User: Which surface of the Marinobacter DUF2384 domain-containing protein does this nanobody cover?

Target: MSNEKPEHSDPGAIQGHIALKGFFGICSEWDCSEEEIRLLLGGVSKRTLDDYLKLPHLMLSPEMLERISYILGIYKSLRAMYPNDERASRRMRLSTSEPPFSGLSAIEFMTSGSIQHLKQTRRYFESKKVSA

Starting binder: QVQLVESGGGLVQAGGTLKLSCAASGSIRHIYEMAWYRQAPGKQRELVASISFTGLTTYADSVKGRFTISKDNAENTLYLRMNSLKPEDTAVYYCKAEKFSGLTFTDYWGQGTQVTVSS

Predicted complex (target, then binder):
């Protein structure tokens, strides 16, 4: 299909590098554990996580880019709702009774299911941003 | 606003050991990565070692196996233990912190501490 490992000038490899850096930046702000990060990426192994943390110029799968896109969208909505970084991060860990969380925090919900949980979480925070 | 203050540099004979410290203060929640860089006279600043927010460490090839980076989160202090020092390690060593906020990464640098390795 594609080349084994794209060079740094490859647009797809550049996109992957940028996506990973943004994703991990957000994870650092949310105080995500290694396990939480692995689950947000679809259950990747510790070896794969450590390789990604080195921010390689690597073309990511469409699913991985989609996951990261949802995380970016959630982050942007939170920043619109909560200008203070501490309040935004705490909101992600706050038990929330409303669907789709039904008593889980957003982090718990996103790490307990498939990519659809990321999508649902993004939709939730997008709707809260608009109603504000 | 992150303030970084390095200490522990000095003059040491080849084969010796030094331990550098970097005390971080200010808005130090959620630092993405901390690192040691060095700059020898007439050369560009180069990465020596880094430690990510997950604890993943990296080392320049020239120091791997001799240097150890570590972080004390309770004291907000970054360390670099340097063993088997060589004259080629002579440089000003800088502490760096990289912080993510608002979709922006910001670098903060210390003032540096001199390490001189005599043969």
């Amino acid at each position: 299909m594609s080349n084994e490992k794209p060079e740094h000038s490859d647009p797809g490899a550049i996109q992957g590098h940028i996506a990973l850096k943004g994703f991990f930046g957000i994870c650092s702000e949310w105080d995500c554990s290694e396990e939480e990060i692995r689950l947000l990426l679809g259950g990747v192994s510790k070896r794969t996580l450590d390789d990604y943390l080195k921010l390689p110029h690597l073309m990511l799968s469409p699913e991985m880019l989609e996951r990261i896109s949802y995380i970016l969208g959630i982050y942007k909505s939170l920043r619109a709702m909560y200008p203070n970084d501490e309040r935004a991060s705490r909101r992600m860990r706050l038990s929330t009774s409303e669907p789709p969380f039904s008593g889980l925090s957003a982090i718990e919900f996103m790490t307990s299911g498939s990519i659809q949980h990321l999508k649902q979480t993004r939709r939730y925070f997008e709707s809260k941003k608009v109603s504000a | 606003q992150v303030q970084l203050v390095e200490s522990g540099g000095g003059l040491v004979q080849a084969g010796g050991t030094l331990k550098l410290s970097c005390a971080a203060s200010g808005s130090i929640r959620h630092i993405y990565e901390m690192a040691w860089y060095r700059q020898a006279p007439g050369k560009q600043r180069e990465l020596v070692a880094s430690i990510s927010f997950t604890g993943l460490t990296t080392y320049a090839d020239s120091v791997k196996g001799r240097f150890t980076i570590s972080k004390d989160n309770a004291e907000n202090t970054l360390y670099l233990r340097m063993n088997s020092l060589k004259p080629e390690d002579t440089a000003v060593y800088y502490c760096k912190a990289e912080k993510f906020s608002g979709l922006t990464f910001t670098d903060y640098w210390g003032q540096g501490t001199q390490v001189t390795v005599s043969s």

Advisor: It covers a mostly helical surface. With each chain numbered sequentially, not by an antibody scheme, the center is the target's Lys21 to Glu29, which all three CDR loops touch. CDR1 also reaches target Asp31 and Glu86, CDR2 reaches Asp50 and Leu53, and CDR3 reaches Tyr75 and Lys76. Every structure here, like every gain, loss or tie, is computed rather than measured.

User: Call the best design so far the reference. How does the first trial, Y32M/L103D, compare with it?

Advisor: It ranks far lower. In the reference, binder Tyr32 rests on target Phe24, Gly25 and Ser28, and binder Leu103 on target Tyr75 and Lys76. The variant cannot be placed reliably, so its contacts are unknown, and neither edit can be blamed alone.

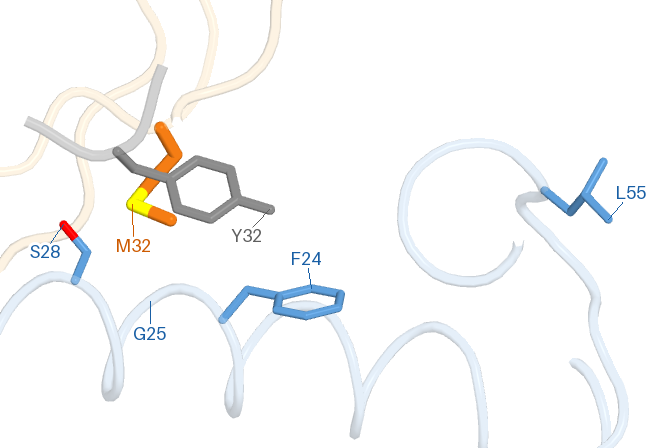
Y32M near target Phe24, Gly25 and Ser28, with the old side chain gray, the new one orange and target residues blue. In every panel, a dashed line is a polar contact in that particular model; a bond that most other predictions lack is treated as absent in the text.

User: What about Y32G/F105Y?

Advisor: This pair is far inferior by the score. Without its ring, binder position 32 only grazes target Ser28. In CDR3, Tyr105 keeps the phenylalanine's packing on target Lys21 and hydrogen-bonds to the backbone of Lys21 and Gly25. The missing ring may outweigh those bonds, but the edits are not separated.

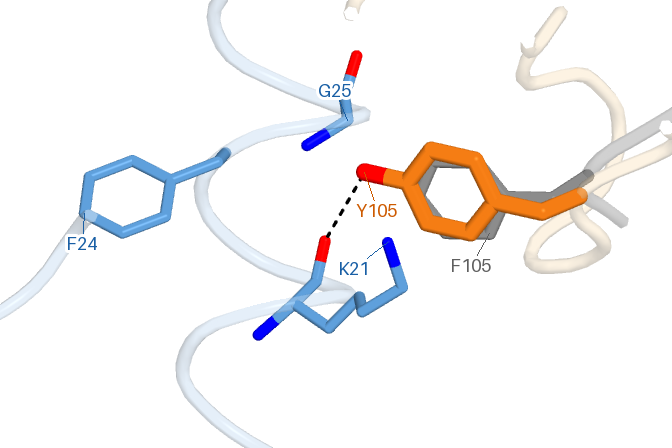
F105Y beside target Lys21, Phe24 and Gly25.

User: And F100L?

Advisor: It ranks far below the reference. Phe100 in CDR3 spans target Gly25, Ile26 and Tyr75, while the leucine variant has no dependable pose. A broad ring may be needed to bridge these two helical segments.

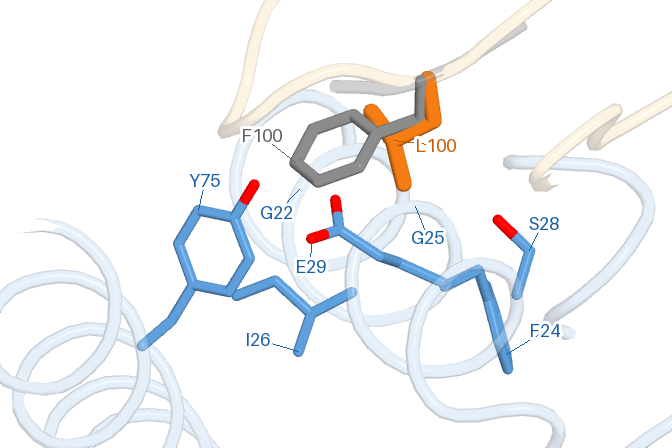
F100L, laid onto the reference pose, near target Gly25, Ile26 and Tyr75.

User: What does F105E do?

Advisor: The design ranks much lower. Binder Phe105 lies against target Lys21 and Gly25, whereas glutamate hardly reaches the lysine despite its opposite charge. The salt bridge from binder Arg29 to target Glu86 also disappears. Packing appears to matter more here than charge pairing.

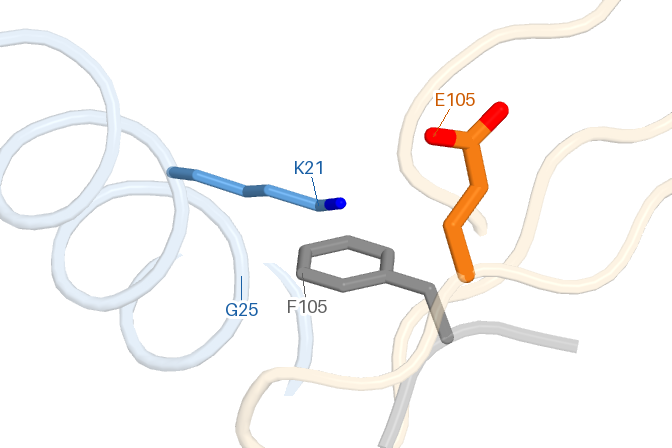
F105E beside target Lys21 and Gly25.

User: How does F53L/F105W fare?

Advisor: By the score it is far inferior. Phe53 in CDR2 normally nestles among target Phe24, Cys27, Ser28 and Ile37. Shrinking it while enlarging binder Phe105 leaves no trustworthy pose, so contacts cannot apportion the loss.

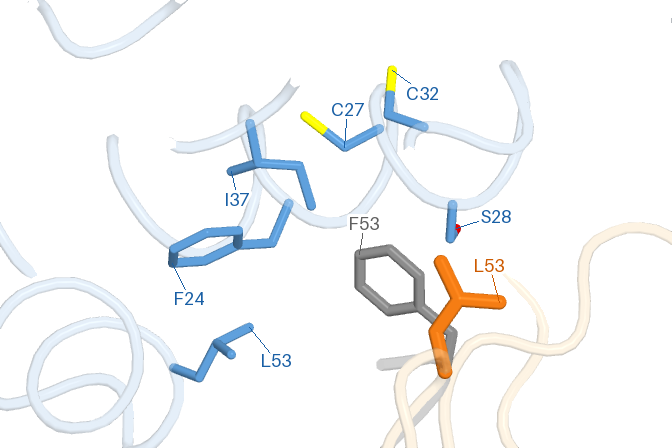
F53L, laid onto the reference pose, among target Phe24, Cys27, Ser28 and Ile37.

User: What happens with S52Y?

Advisor: It ranks higher and becomes the reference. Binder Ser52 has no steady contact, but tyrosine reaches target Leu53. Binder Leu56 and Thr58 also settle against target Lys54, although binder Tyr32 leaves target Ser28. The broader CDR2 footprint plausibly explains the gain.

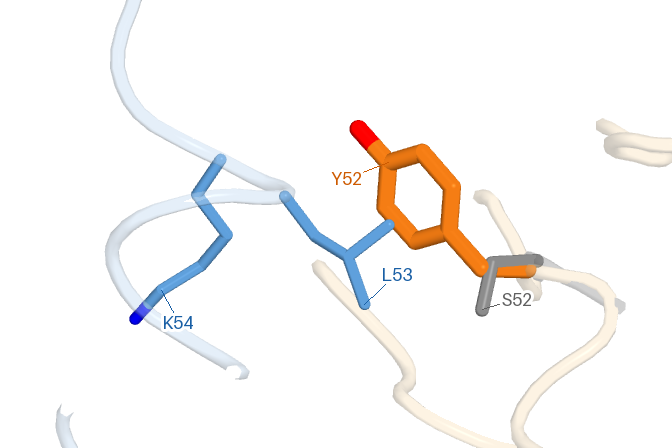
S52Y beside target Leu53 and Lys54.

User: With Tyr52 carried forward, what about H30W/L56F?

Advisor: That ranks far lower. Binder His30 hydrogen-bonds to target Asp31 and the backbone of Ser28 and Glu29. Tryptophan keeps only the Glu29 bond and spreads onto target Asp85 and Glu86. Binder Phe56 touches target Asp50, Leu53 and Lys54, just as leucine does. Added bulk at either position could be responsible.

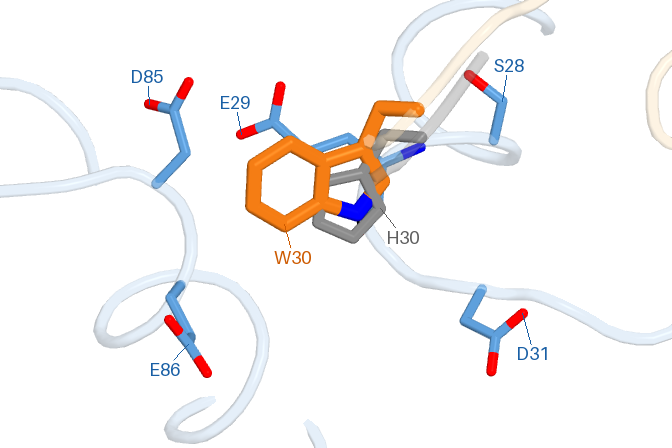
H30W near target Glu29, Asp31, Asp85 and Glu86.

User: And F53L by itself?

Advisor: It is far inferior to the reference by the score. Leucine still touches target Cys27 and Ser28 but loses Phe24 and Ile37. New CDR1 contacts do not compensate, which suggests that reaching those two hydrophobic side chains matters.

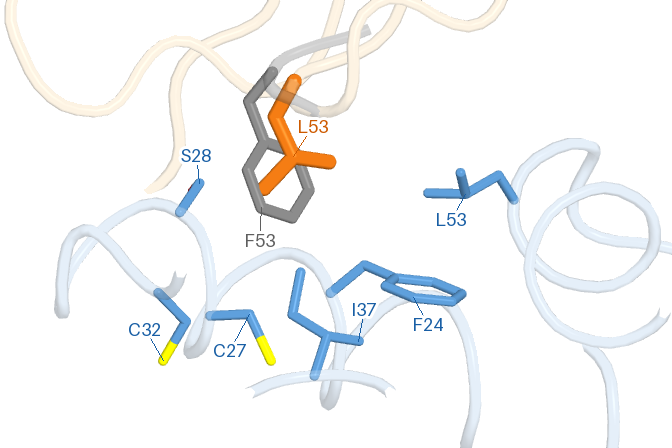
F53L among target Phe24, Cys27, Ser28 and Ile37.

User: Where does G102Y land?

Advisor: It ranks about level, so the reference stays. Tyrosine retains glycine's backbone hydrogen bond to target Tyr75, packs against Arg79, and bonds to both Arg79 and the Pro83 backbone. Binder Ser101 loses its bond to target Asp85, perhaps offsetting these additions.

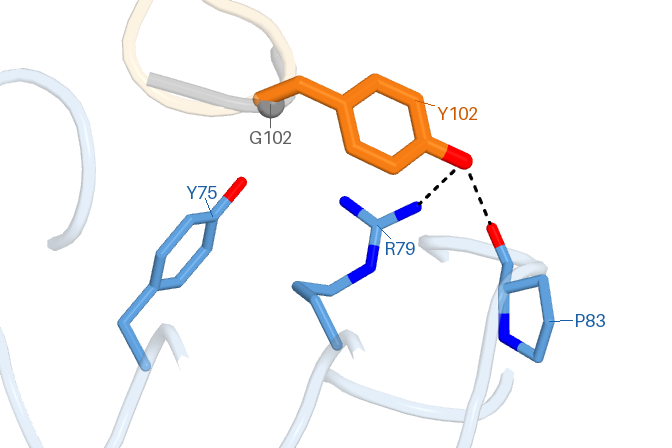
G102Y beside target Tyr75, Arg79 and Pro83.

User: How about F53Y?

Advisor: The score is essentially unchanged, and the edit is not kept. Tyrosine preserves the phenylalanine's packing and adds a hydrogen bond to the backbone of target Phe24. The shared six-membered ring seems to do the work.

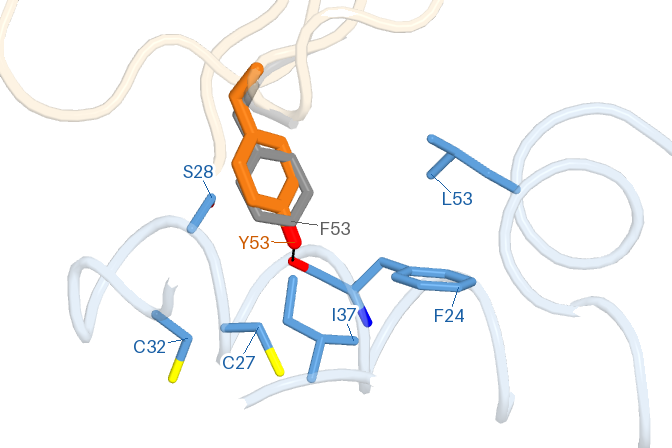
F53Y among target Phe24, Cys27, Ser28 and Ile37.

User: What comes of Y32Q/F53H?

Advisor: It ranks much lower. Both new side chains touch target Ser28 but give up Phe24, and the histidine also loses Ile37 while bonding to the Cys32 backbone. Binder Tyr52 picks up target Phe24. Smaller, more polar residues probably suit this hydrophobic patch poorly, though their separate effects are unknown.

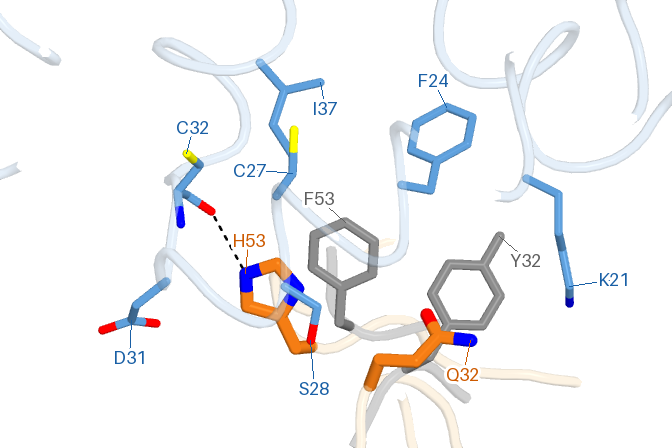
Y32Q/F53H near target Phe24, Ser28, Cys32 and Ile37.

User: And L103I?

Advisor: The variant is far inferior by the score. Isoleucine holds target Tyr75 but loses Lys76. Farther away, binder Phe53 leaves target Phe24, and binder Ser101 loses target Asp85. Branching nearer the backbone may shift how the whole binder sits.

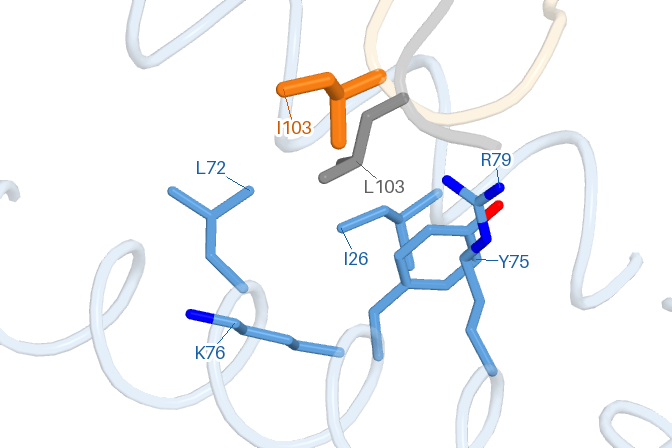
L103I near target Leu72, Tyr75 and Lys76.

User: What is the result of H30G?

Advisor: It is superior by the score and joins S52Y in the reference. The histidine's side-chain bonds vanish, and Gly30 bonds through its backbone to target Ser28. Neighboring binder Arg29 now packs against target Glu29 and Asp85 and bonds to the Glu29 backbone. Glycine may give the arginine room or flexibility to engage this acidic patch.

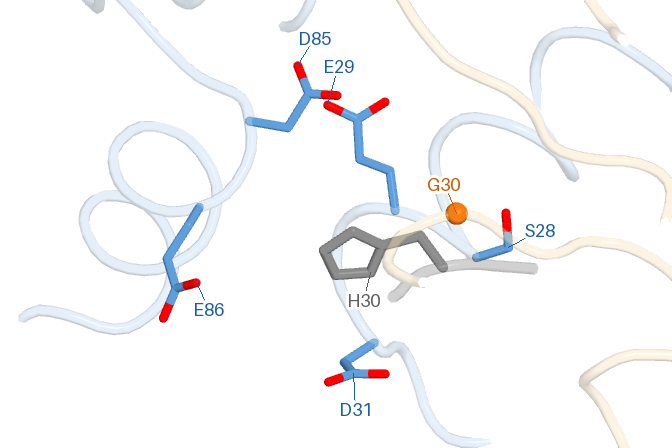
H30G near target Ser28, Glu29, Asp31 and Asp85.

User: How does L103K compare?

Advisor: It ranks lower. Where leucine lies against target Tyr75 and Lys76, lysine merely brushes Tyr75. Lost packing is a likely cause, and a positive charge near target Lys76 may add to it.

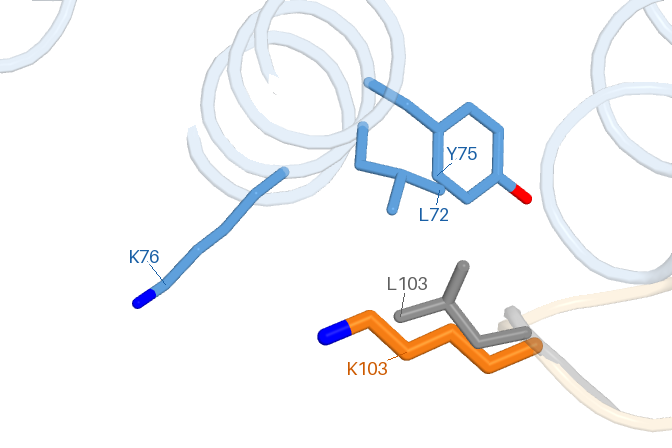
L103K near target Leu72, Tyr75 and Lys76.

User: What about Y32W/G102L?

Advisor: This pair ranks higher, and both edits enter the reference. Binder Tyr32 by now touches target Phe24 and Leu53, whereas tryptophan covers Phe24 and Leu55. Binder Leu102 keeps the backbone bond to target Tyr75 and adds packing on Arg79. The new nonpolar contact may outweigh binder Leu56 losing target Lys54 and binder Ser101 losing target Asp85, but neither edit can be credited alone.

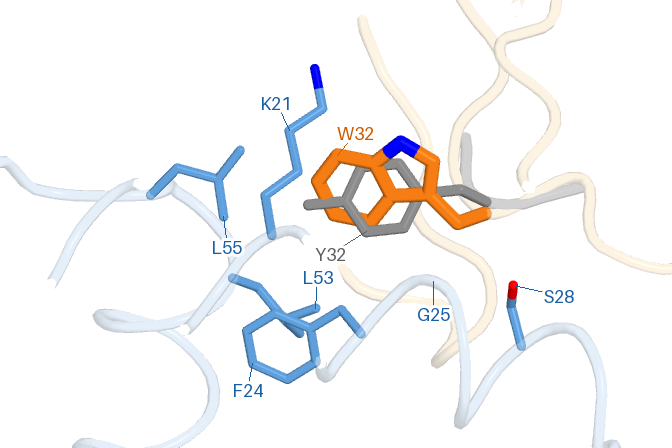
Y32W near target Phe24, Leu53 and Leu55.

User: And I31L?

Advisor: It roughly ties with the reference and is not kept. Binder Ile31 only skims target Ser28, and leucine makes no lasting contact. Binder Arg29 gains packing on target Ser89, without evident benefit.

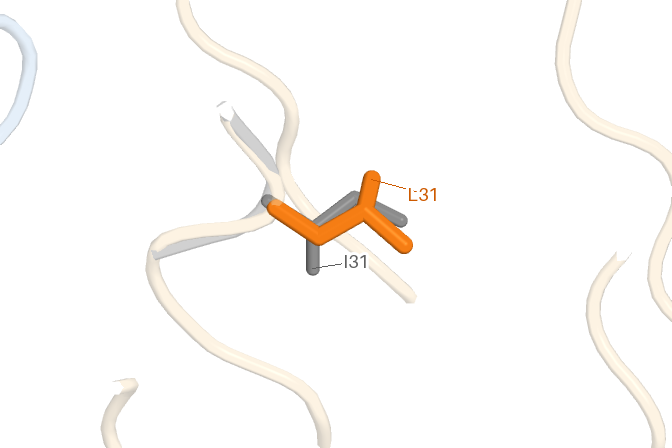
I31L, with no target residue close enough to be drawn.

User: Which design is best overall?

Advisor: The one carrying H30G/Y32W/S52Y/G102L. It ranks far higher than the start and has a confidently predicted interface, though whether it really binds is unknown.

Final binder: QVQLVESGGGLVQAGGTLKLSCAASGSIRGIWEMAWYRQAPGKQRELVASIYFTGLTTYADSVKGRFTISKDNAENTLYLRMNSLKPEDTAVYYCKAEKFSLLTFTDYWGQGTQVTVSS

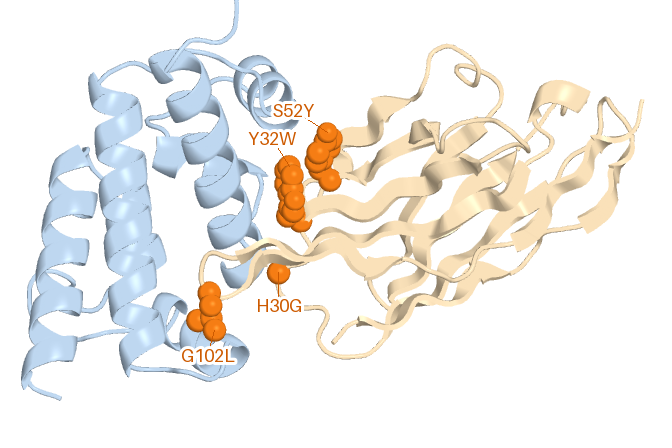
The final complex, with the target pale blue, the binder pale orange and side chains that differ from the start as orange spheres.

User: So what does this target want from a binder?

Advisor: The predictions favor aromatic side chains at binder positions 32, 53, 100 and 105, gathered around the target helix bearing Phe24 and Gly25. Position 53 accepts phenylalanine or tyrosine, both of which reach target Phe24 and Ile37. Toward the edges, they favor binder Tyr52 against target Leu53, binder Leu103 against target Tyr75 and Lys76, and binder Trp32 and Leu102 as a pair.

Polar contacts complete the modelled interface. Binder Arg29, next to a small Gly30, forms a salt bridge with target Asp31, and binder Glu98 pairs with target Lys21, although no trial edits either charged residue.

The predictions argue against leucine at binder position 53 or 100, glutamate at 105, and isoleucine or lysine at 103. More tentatively, since the evidence comes from paired edits, they also discourage removing the ring at 32 or adding bulk at 30 and 56.